# Substitutions in a minibinder against YncA

The target was the N-acyltransferase YncA.

Target sequence: MSLAIRPATDADLPAINAIYNHYVLTSTTTYDLEPLSLEERQRWFAGREPIHPVIVVVDDAAGGKLVGWGSLNVFRSKPGYRFTVENSVYVHPEHHRQGIGSLIIEHQIRQAQELGLHAIVAGIGAEQAASIALHGKHGFVEVARFREVGRKFDQWLDVVFMQRLIK

Starting binder: RGEKLSRKEAKEIAKIVKEKYGEEAKELGVDLENPRFVFQKKGKLYLQIEKMQVVVDYDPNASLEEMAEKLGEALIEEAKK

Co-folded model of the target and the binder:
């Protein structure tokens, strides 16, 4: 396995959707309820600002297979929040526990520093213990828990917010 | 069948696509093993696989086999590009 991180391109969007839509259909790692079309993903990608990069992790030993992706996203729309981003991290379902999530978060912390961002916030389902532990390993700390703010699979879902200040 | 495709029906369509088009897709370098799923959105029917997403019009009067054939043909056509 020979992992490399790089910026996403338009050519990556079908594979990004394959990973994302898997989680839409099978889990509470995202609160989207319906899969995204490629056209919707393309509009999402085209509309991004430079301070909201999208990255992919590819396995060069497997022909450049996309094994993970992540993004830095708008935290809140009012301009006073512009130095805070929310991150997303998605690992290919067959490639868990291979350090891919750590690679993405480490890269996102470096990106935030390079972009002059002040904070990263992660909204994580309270049941996602592995993701909470992963973010904690990278200096995120829990700053809030919201009870029953999400609804999926006929279940009320709690959300943990974890924060990393960027020095 | 109603206007909305059930999850069970979507899984059956995906199964038929693999059964009918899996060998031809593989010959074109397209892997239908995993992921492979079908979903409906706003009058369209989608097939998502690892490196590709194809779309056709959803026809509520078509059989599951007919829908799988439309998706499989779209997949093969796209794979040839």

Every effect reported here rests on a computed assessment of a predicted structure, not on measurement.

## Round 1: Gln48 to Tyr and Lys51 to Met

This pair gave a much looser predicted binder than the parent, the starting design. The binder's Gln48, on its second strand, had hydrogen-bonded to the target's Asn21 and Pro14 backbone, while Lys51 only grazed that proline. The variant could not be placed reliably. Losing the glutamine's amide was a plausible cause, though neither substitution was isolated.

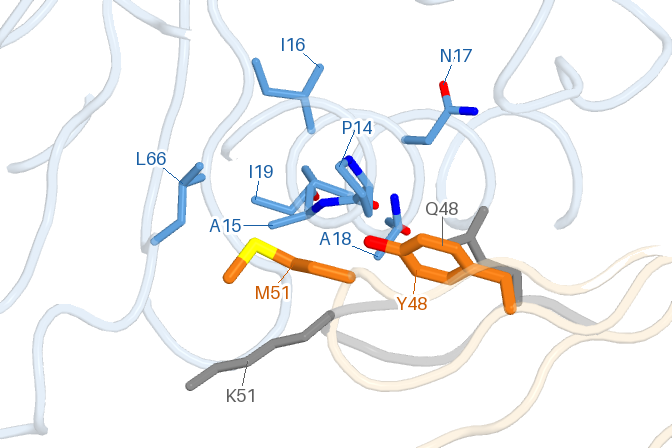
Gln48 to Tyr and Lys51 to Met overlaid on the parent's pose, with old side chains gray, new ones orange, and target residues, including Pro14 and Ala18, blue. Each close-up shows one of several predicted models, with close polar atoms joined by dashes; the discussion ignores those that don't recur across predictions.

## Round 2: Phe39 to Met

Predicted binding deteriorated sharply, and the parent stayed. Phe39, on the binder's first strand, had rested against the target's Pro35. Aromatic rings pack well against proline, and flexible methionine may have been a poor replacement, but no dependable pose emerged to show it.

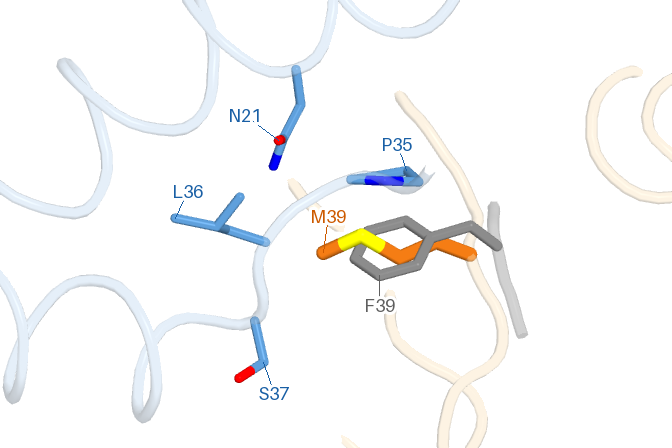
Phe39 to Met near target Pro35 and Leu36.

## Round 3: Lys41 to Thr

Threonine rendered the binder far less potent in the prediction, with no settled pose, and was dropped. Lys41 had touched the target's Glu34, hydrogen-bonded to its Pro35 backbone and formed a salt bridge with its Glu40. A short, neutral side chain probably could not serve this acidic patch.

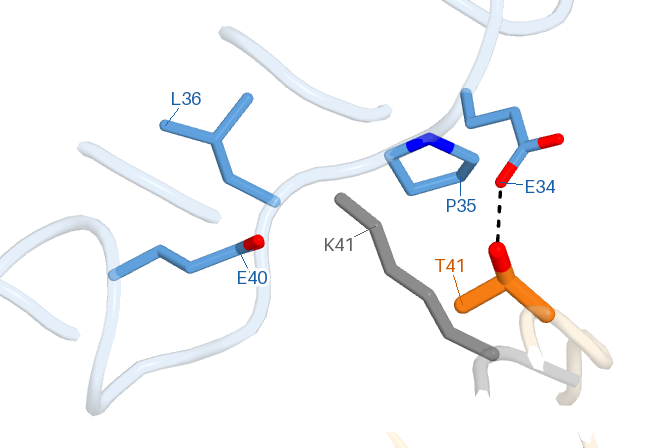
Lys41 to Thr near target Glu34, Pro35 and Glu40.

## Round 4: Lys41 to Met and Gln48 to Val

Under these substitutions the modelled interface became much weaker, and neither was kept. The pose was uncertain, but these hydrophobic side chains could reproduce neither the salt bridge to target Glu40 nor the hydrogen bond to target Asn21. Either loss may have mattered.

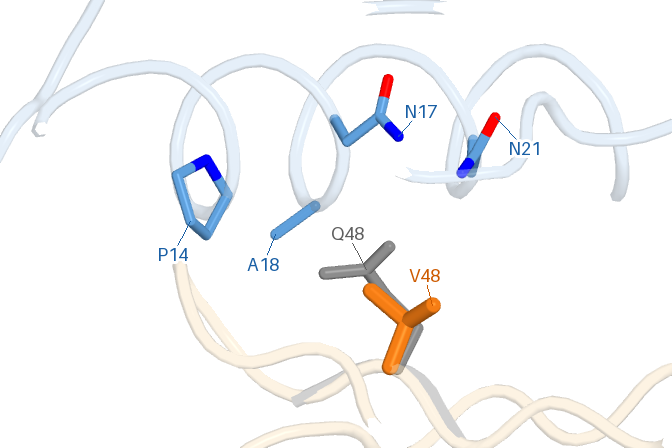
Gln48 to Val overlaid on the parent's pose, near target Pro14 and Asn21.

## Round 5: Tyr46 to His and Glu50 to Ala

This variant was a far weaker predicted binder and was set aside. The binder's Tyr46 had leaned on target Ser37, and its loop residue Glu50 had formed a salt bridge with target Lys65. The smaller ring, the missing charge or both could explain why no convincing complex emerged.

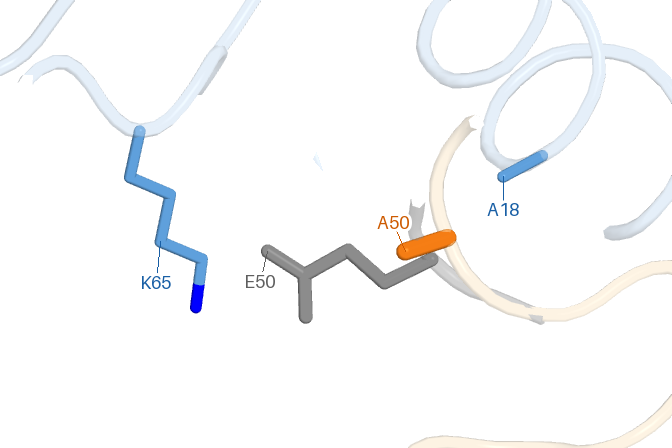
Glu50 to Ala overlaid on the parent's pose, near target Ala18 and Lys65.

## Round 6: Gln48 to Arg

Arginine produced a much looser predicted binder, leaving the parent in place. Besides making hydrogen bonds, Gln48 had fitted against target Asn17 and Ala18. Arginine is longer and charged, and its side chain donates hydrogen bonds without accepting them. The site may need a compact amide, although the variant's placement was too uncertain to tell.

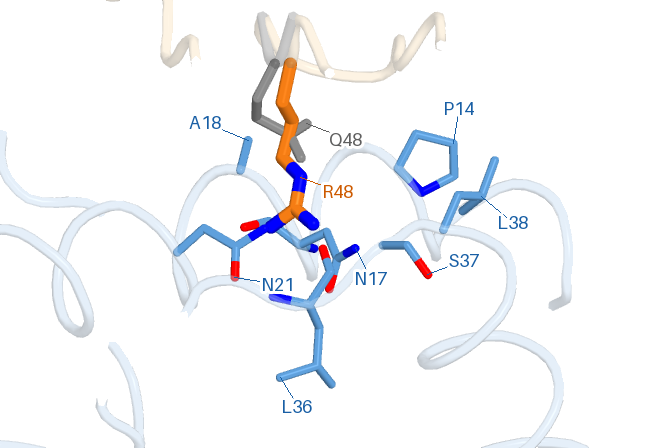
Gln48 to Arg overlaid on the parent's pose, near target Asn17, Ala18 and Asn21.

## Round 7: Asn34 to Tyr, Lys41 to Ile and Met52 to Glu

Computed binding fell steeply, and all three were discarded. The binder's Asn34 had hydrogen-bonded to target Glu94, while its Met52 only brushed target Pro14. There was no reliable new pose. Losing the lysine was a likely contributor, given round 3, but its share could not be separated.

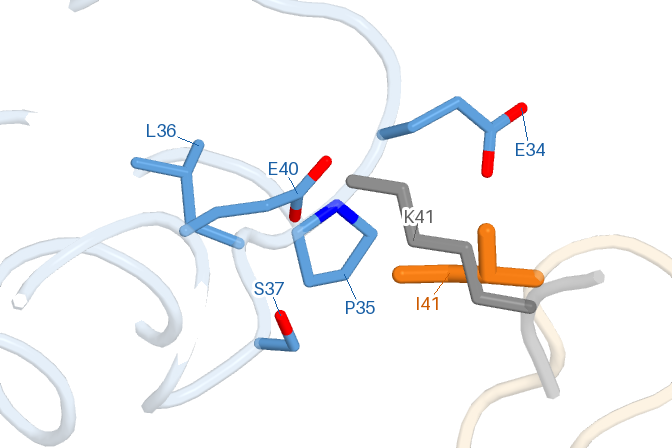
Lys41 to Ile near target Glu34, Pro35 and Glu40.

## Round 8: Phe39 to Tyr and Tyr46 to His

Together these made the binder much less potent in the prediction, so the parent remained. The original rings had covered the target's Pro35 and Ser37, respectively. Both replacements were aromatic too, yet the binder found no clear position, suggesting that aromatic character alone was not enough.

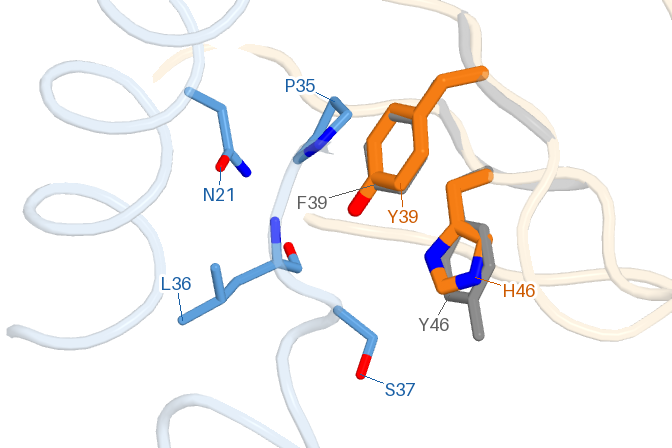
Phe39 to Tyr and Tyr46 to His overlaid on the parent's pose, near target Pro35 and Ser37.

## Round 9: Phe39 to Tyr

With this substitution alone, the modelled interface became far weaker, and it was not retained. One added hydroxyl was enough to leave the pose unresolved. Taken with the methionine result, this suggested that the surface around target Pro35 favors a ring without a polar tip.

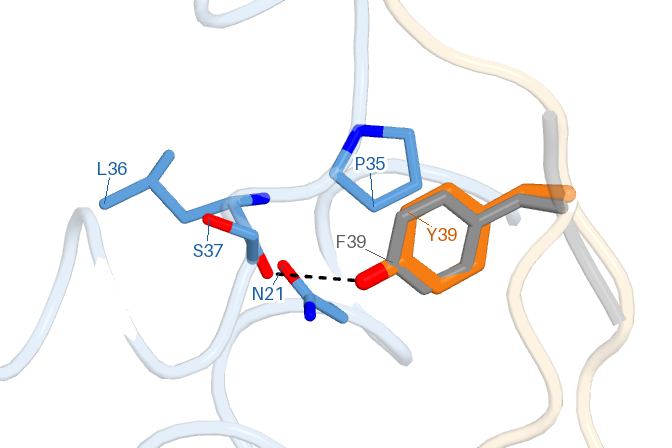
Phe39 to Tyr near target Asn21 and Pro35.

## Round 10: Gln53 to Trp

The tryptophan variant was a much weaker predicted binder and was dropped. Gln53, on the binder's third strand, had hydrogen-bonded to the target backbone at Leu36 and Leu38 and lain against Ser37 and Leu38. No trustworthy pose remained, perhaps because a bulky indole could not fit this polar backbone site.

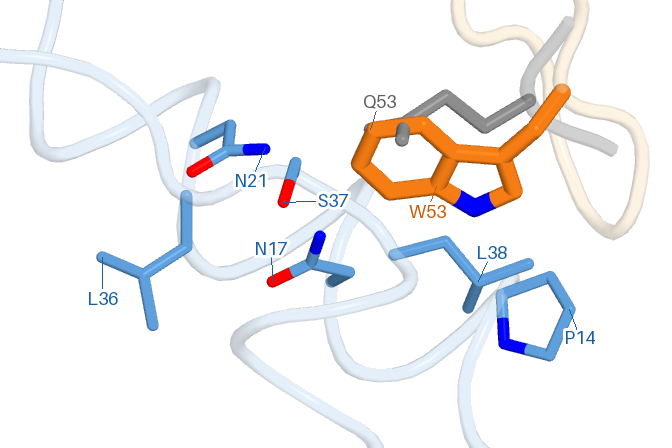
Gln53 to Trp near target Leu36, Ser37 and Leu38.

## Round 11: Tyr46 to His and Lys51 to Met

The result was a far looser predicted binder with no assured placement, so the starting design remained the parent. Tyr46 had contacted target Ser37, whereas Lys51 hardly reached target Pro14. Every variant carrying His46 had fared badly, which hinted that the tyrosine mattered, but it was never changed alone.

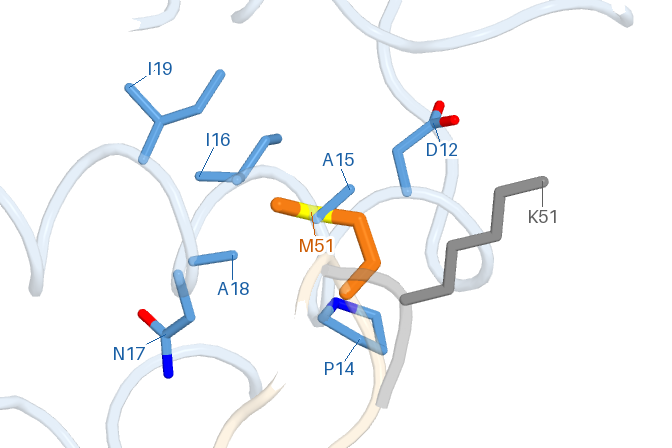
Lys51 to Met overlaid on the parent's pose, near target Pro14 and Ala15.

## Round 12: Phe37 to Leu

Predicted binding improved, and this variant became the parent. Phe37, on the first strand, had sat against Asn21 and Leu25 of a target helix. Leucine kept both contacts and added target His22.

Elsewhere, binder Arg7 met target Leu25, binder Pro35 met target Ala18, and binder Glu50 gained a backbone-to-backbone hydrogen bond with target Ala15. The smaller, branched side chain may have let the binder settle closer along the helix.

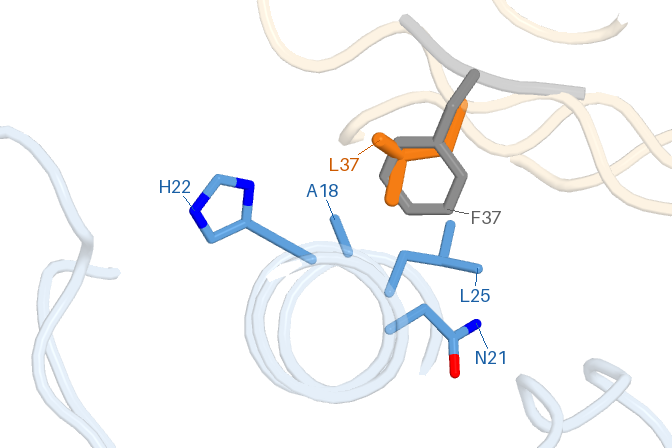
Phe37 to Leu near target Asn21, His22 and Leu25.

## Round 13: Glu50 to His

Histidine left the binder far less potent in the prediction than its Leu37 parent and was rejected. Glu50 had bonded to target Ala15 through its backbone, which histidine could also do, so that contact did not explain the loss of a credible pose. Removing negative charge near target Lys65 may have contributed.

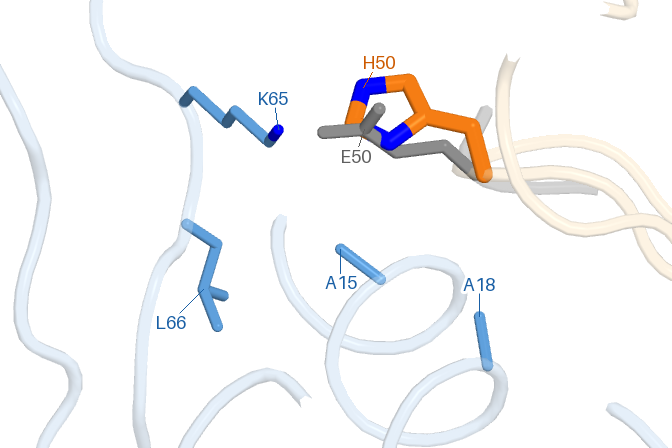
Glu50 to His near target Ala15 and Lys65.

## Round 14: Gln53 to Phe

The computed interface became much weaker, its geometry was uncertain, and the parent stood. Phenylalanine has no polar group to replace the glutamine's hydrogen bonds to the target backbone at Leu36 and Leu38. As with tryptophan, a large ring seemed ill suited here.

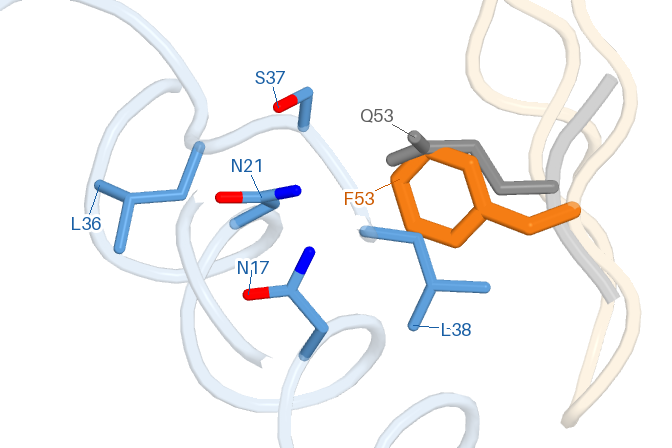
Gln53 to Phe near target Leu36, Ser37 and Leu38.

## Round 15: Arg7 to Val and Lys41 to Arg

This variant was a weaker predicted binder and was not carried forward. On the binder's first helix, Val7 lost the contact that arginine had made with target Leu25. Arg41 preserved the lysine's interactions and added a salt bridge to target Glu34. That pointed toward the shortened residue 7 as the cost, though the pair was not separated.

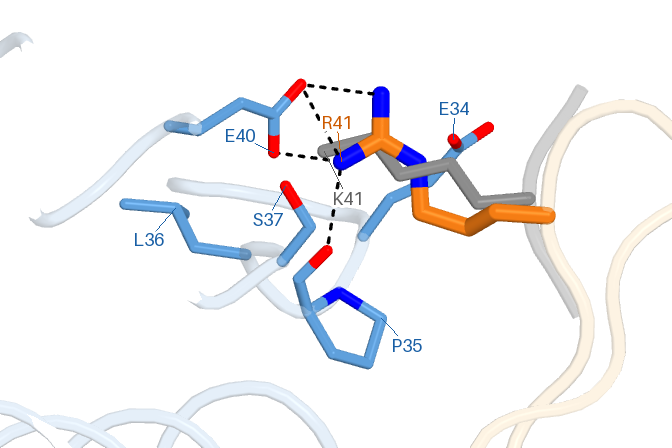
Lys41 to Arg near target Glu34, Pro35 and Glu40.

## Round 16: Asn34 to Phe and Ile49 to Met

These substitutions gave a tighter predicted binder, and both joined Leu37 in the parent. The binder's loop residue 34 traded a hydrogen bond to target Glu94 for packing against target His22, His92 and Pro93, whose rings plausibly suited an aromatic partner.

Met49, like isoleucine, only skimmed target Pro14 and Ala18, and binder Glu50 lost its backbone bond to target Ala15. The contacts made Phe34 the likelier contributor without proving it.

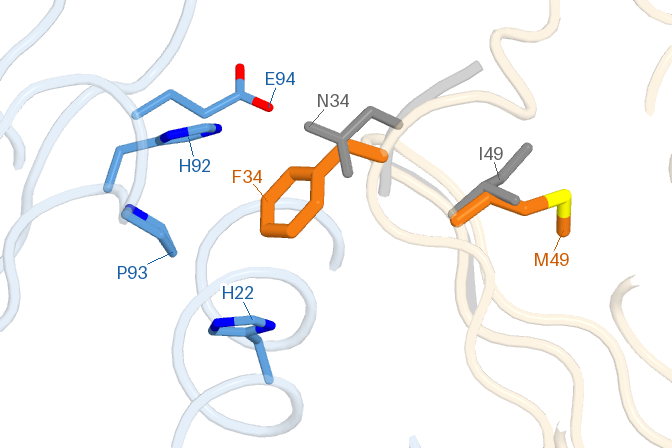
Asn34 to Phe and Ile49 to Met, with target His22, His92, Pro93 and Glu94.

## Round 17: Arg36 to Phe, Glu50 to Asp and Gln53 to Glu

Modelled binding improved, and all three entered the parent. Binder residue 36 made no lasting target contact before or after. The shorter, still acidic Asp50 nestled against target Ala15 and restored the backbone bond there. Glu53 kept its packing against target Ser37 and Leu38 and the bond to the Leu38 backbone, but lost the one to Leu36, consistent with a carboxylate being unable to donate hydrogen bonds.

Meanwhile, binder Gln48 switched its backbone partner from target Pro14 to Leu36, and binder Pro35 reached target His22 and His92. The binder's Phe34 and Lys41 lost touch with target His92 and Glu34, respectively. No single substitution could take the credit.

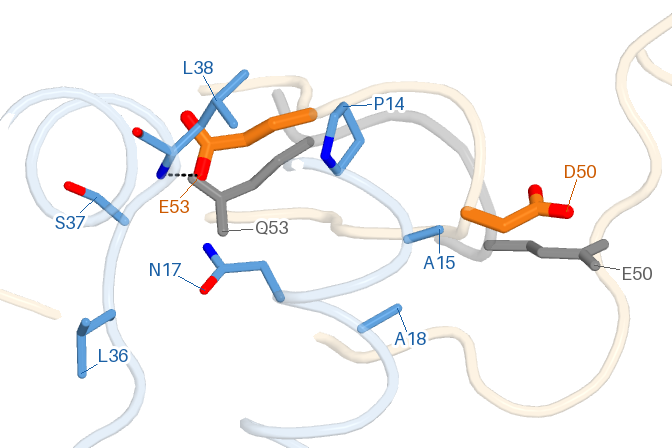
Gln53 to Glu and Glu50 to Asp, with target Ala15, Ser37 and Leu38.

## Round 18: Glu33 to Asp

Aspartate rendered the binder far less potent in the prediction and was discarded. Neither residue made steady contact with the target. However, neighboring Phe34 lost its packing against target His22, Pro93 and Glu94, while binder Lys41 regained contact with target Glu34. The shorter side chain may have shifted the loop that presented the phenylalanine.

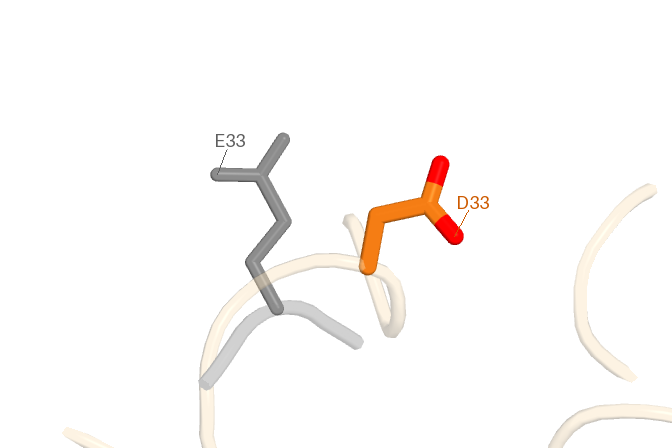
Glu33 to Asp, with the parent overlaid on the new pose and no target residue close enough to draw.

## What the predictions favor against YncA

The best design came from round 17 and was predicted to bind far better than the start. It carried Asn34 to Phe, Arg36 to Phe, Phe37 to Leu, Ile49 to Met, Glu50 to Asp and Gln53 to Glu.

Final binder: RGEKLSRKEAKEIAKIVKEKYGEEAKELGVDLEFPFLVFQKKGKLYLQMDKMEVVVDYDPNASLEEMAEKLGEALIEEAKK

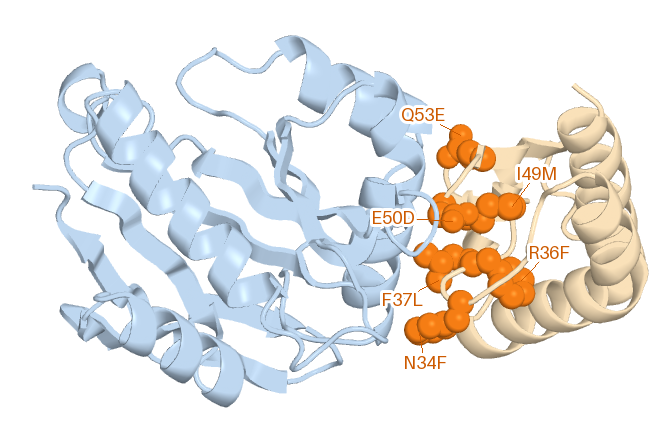
The final complex, with the target pale blue, the binder pale orange and the substituted side chains as orange spheres.

The predictions favored hydrophobic packing around the target's His22 and Leu25: leucine at binder position 37, supported by Pro35 and the long Arg7, and probably an aromatic ring at 34 reaching target Pro93. Along the target stretch from Pro35 to Glu40, they favored phenylalanine at binder position 39, a long positive side chain at 41 and, less certainly, tyrosine at 46.

Polar contacts completed the modelled interface: glutamine at binder position 48 for target Asn21, an acidic residue at 50 beside target Ala15, and glutamine or glutamate at 53 for the target's Leu38 backbone.

On the binder, the predictions argued against methionine or tyrosine at 39, neutral residues at 41, arginine at 48, histidine at 50 and large rings at 53. They also disfavored shortening Glu33, which made no steady target contact but may have held its neighbor in place.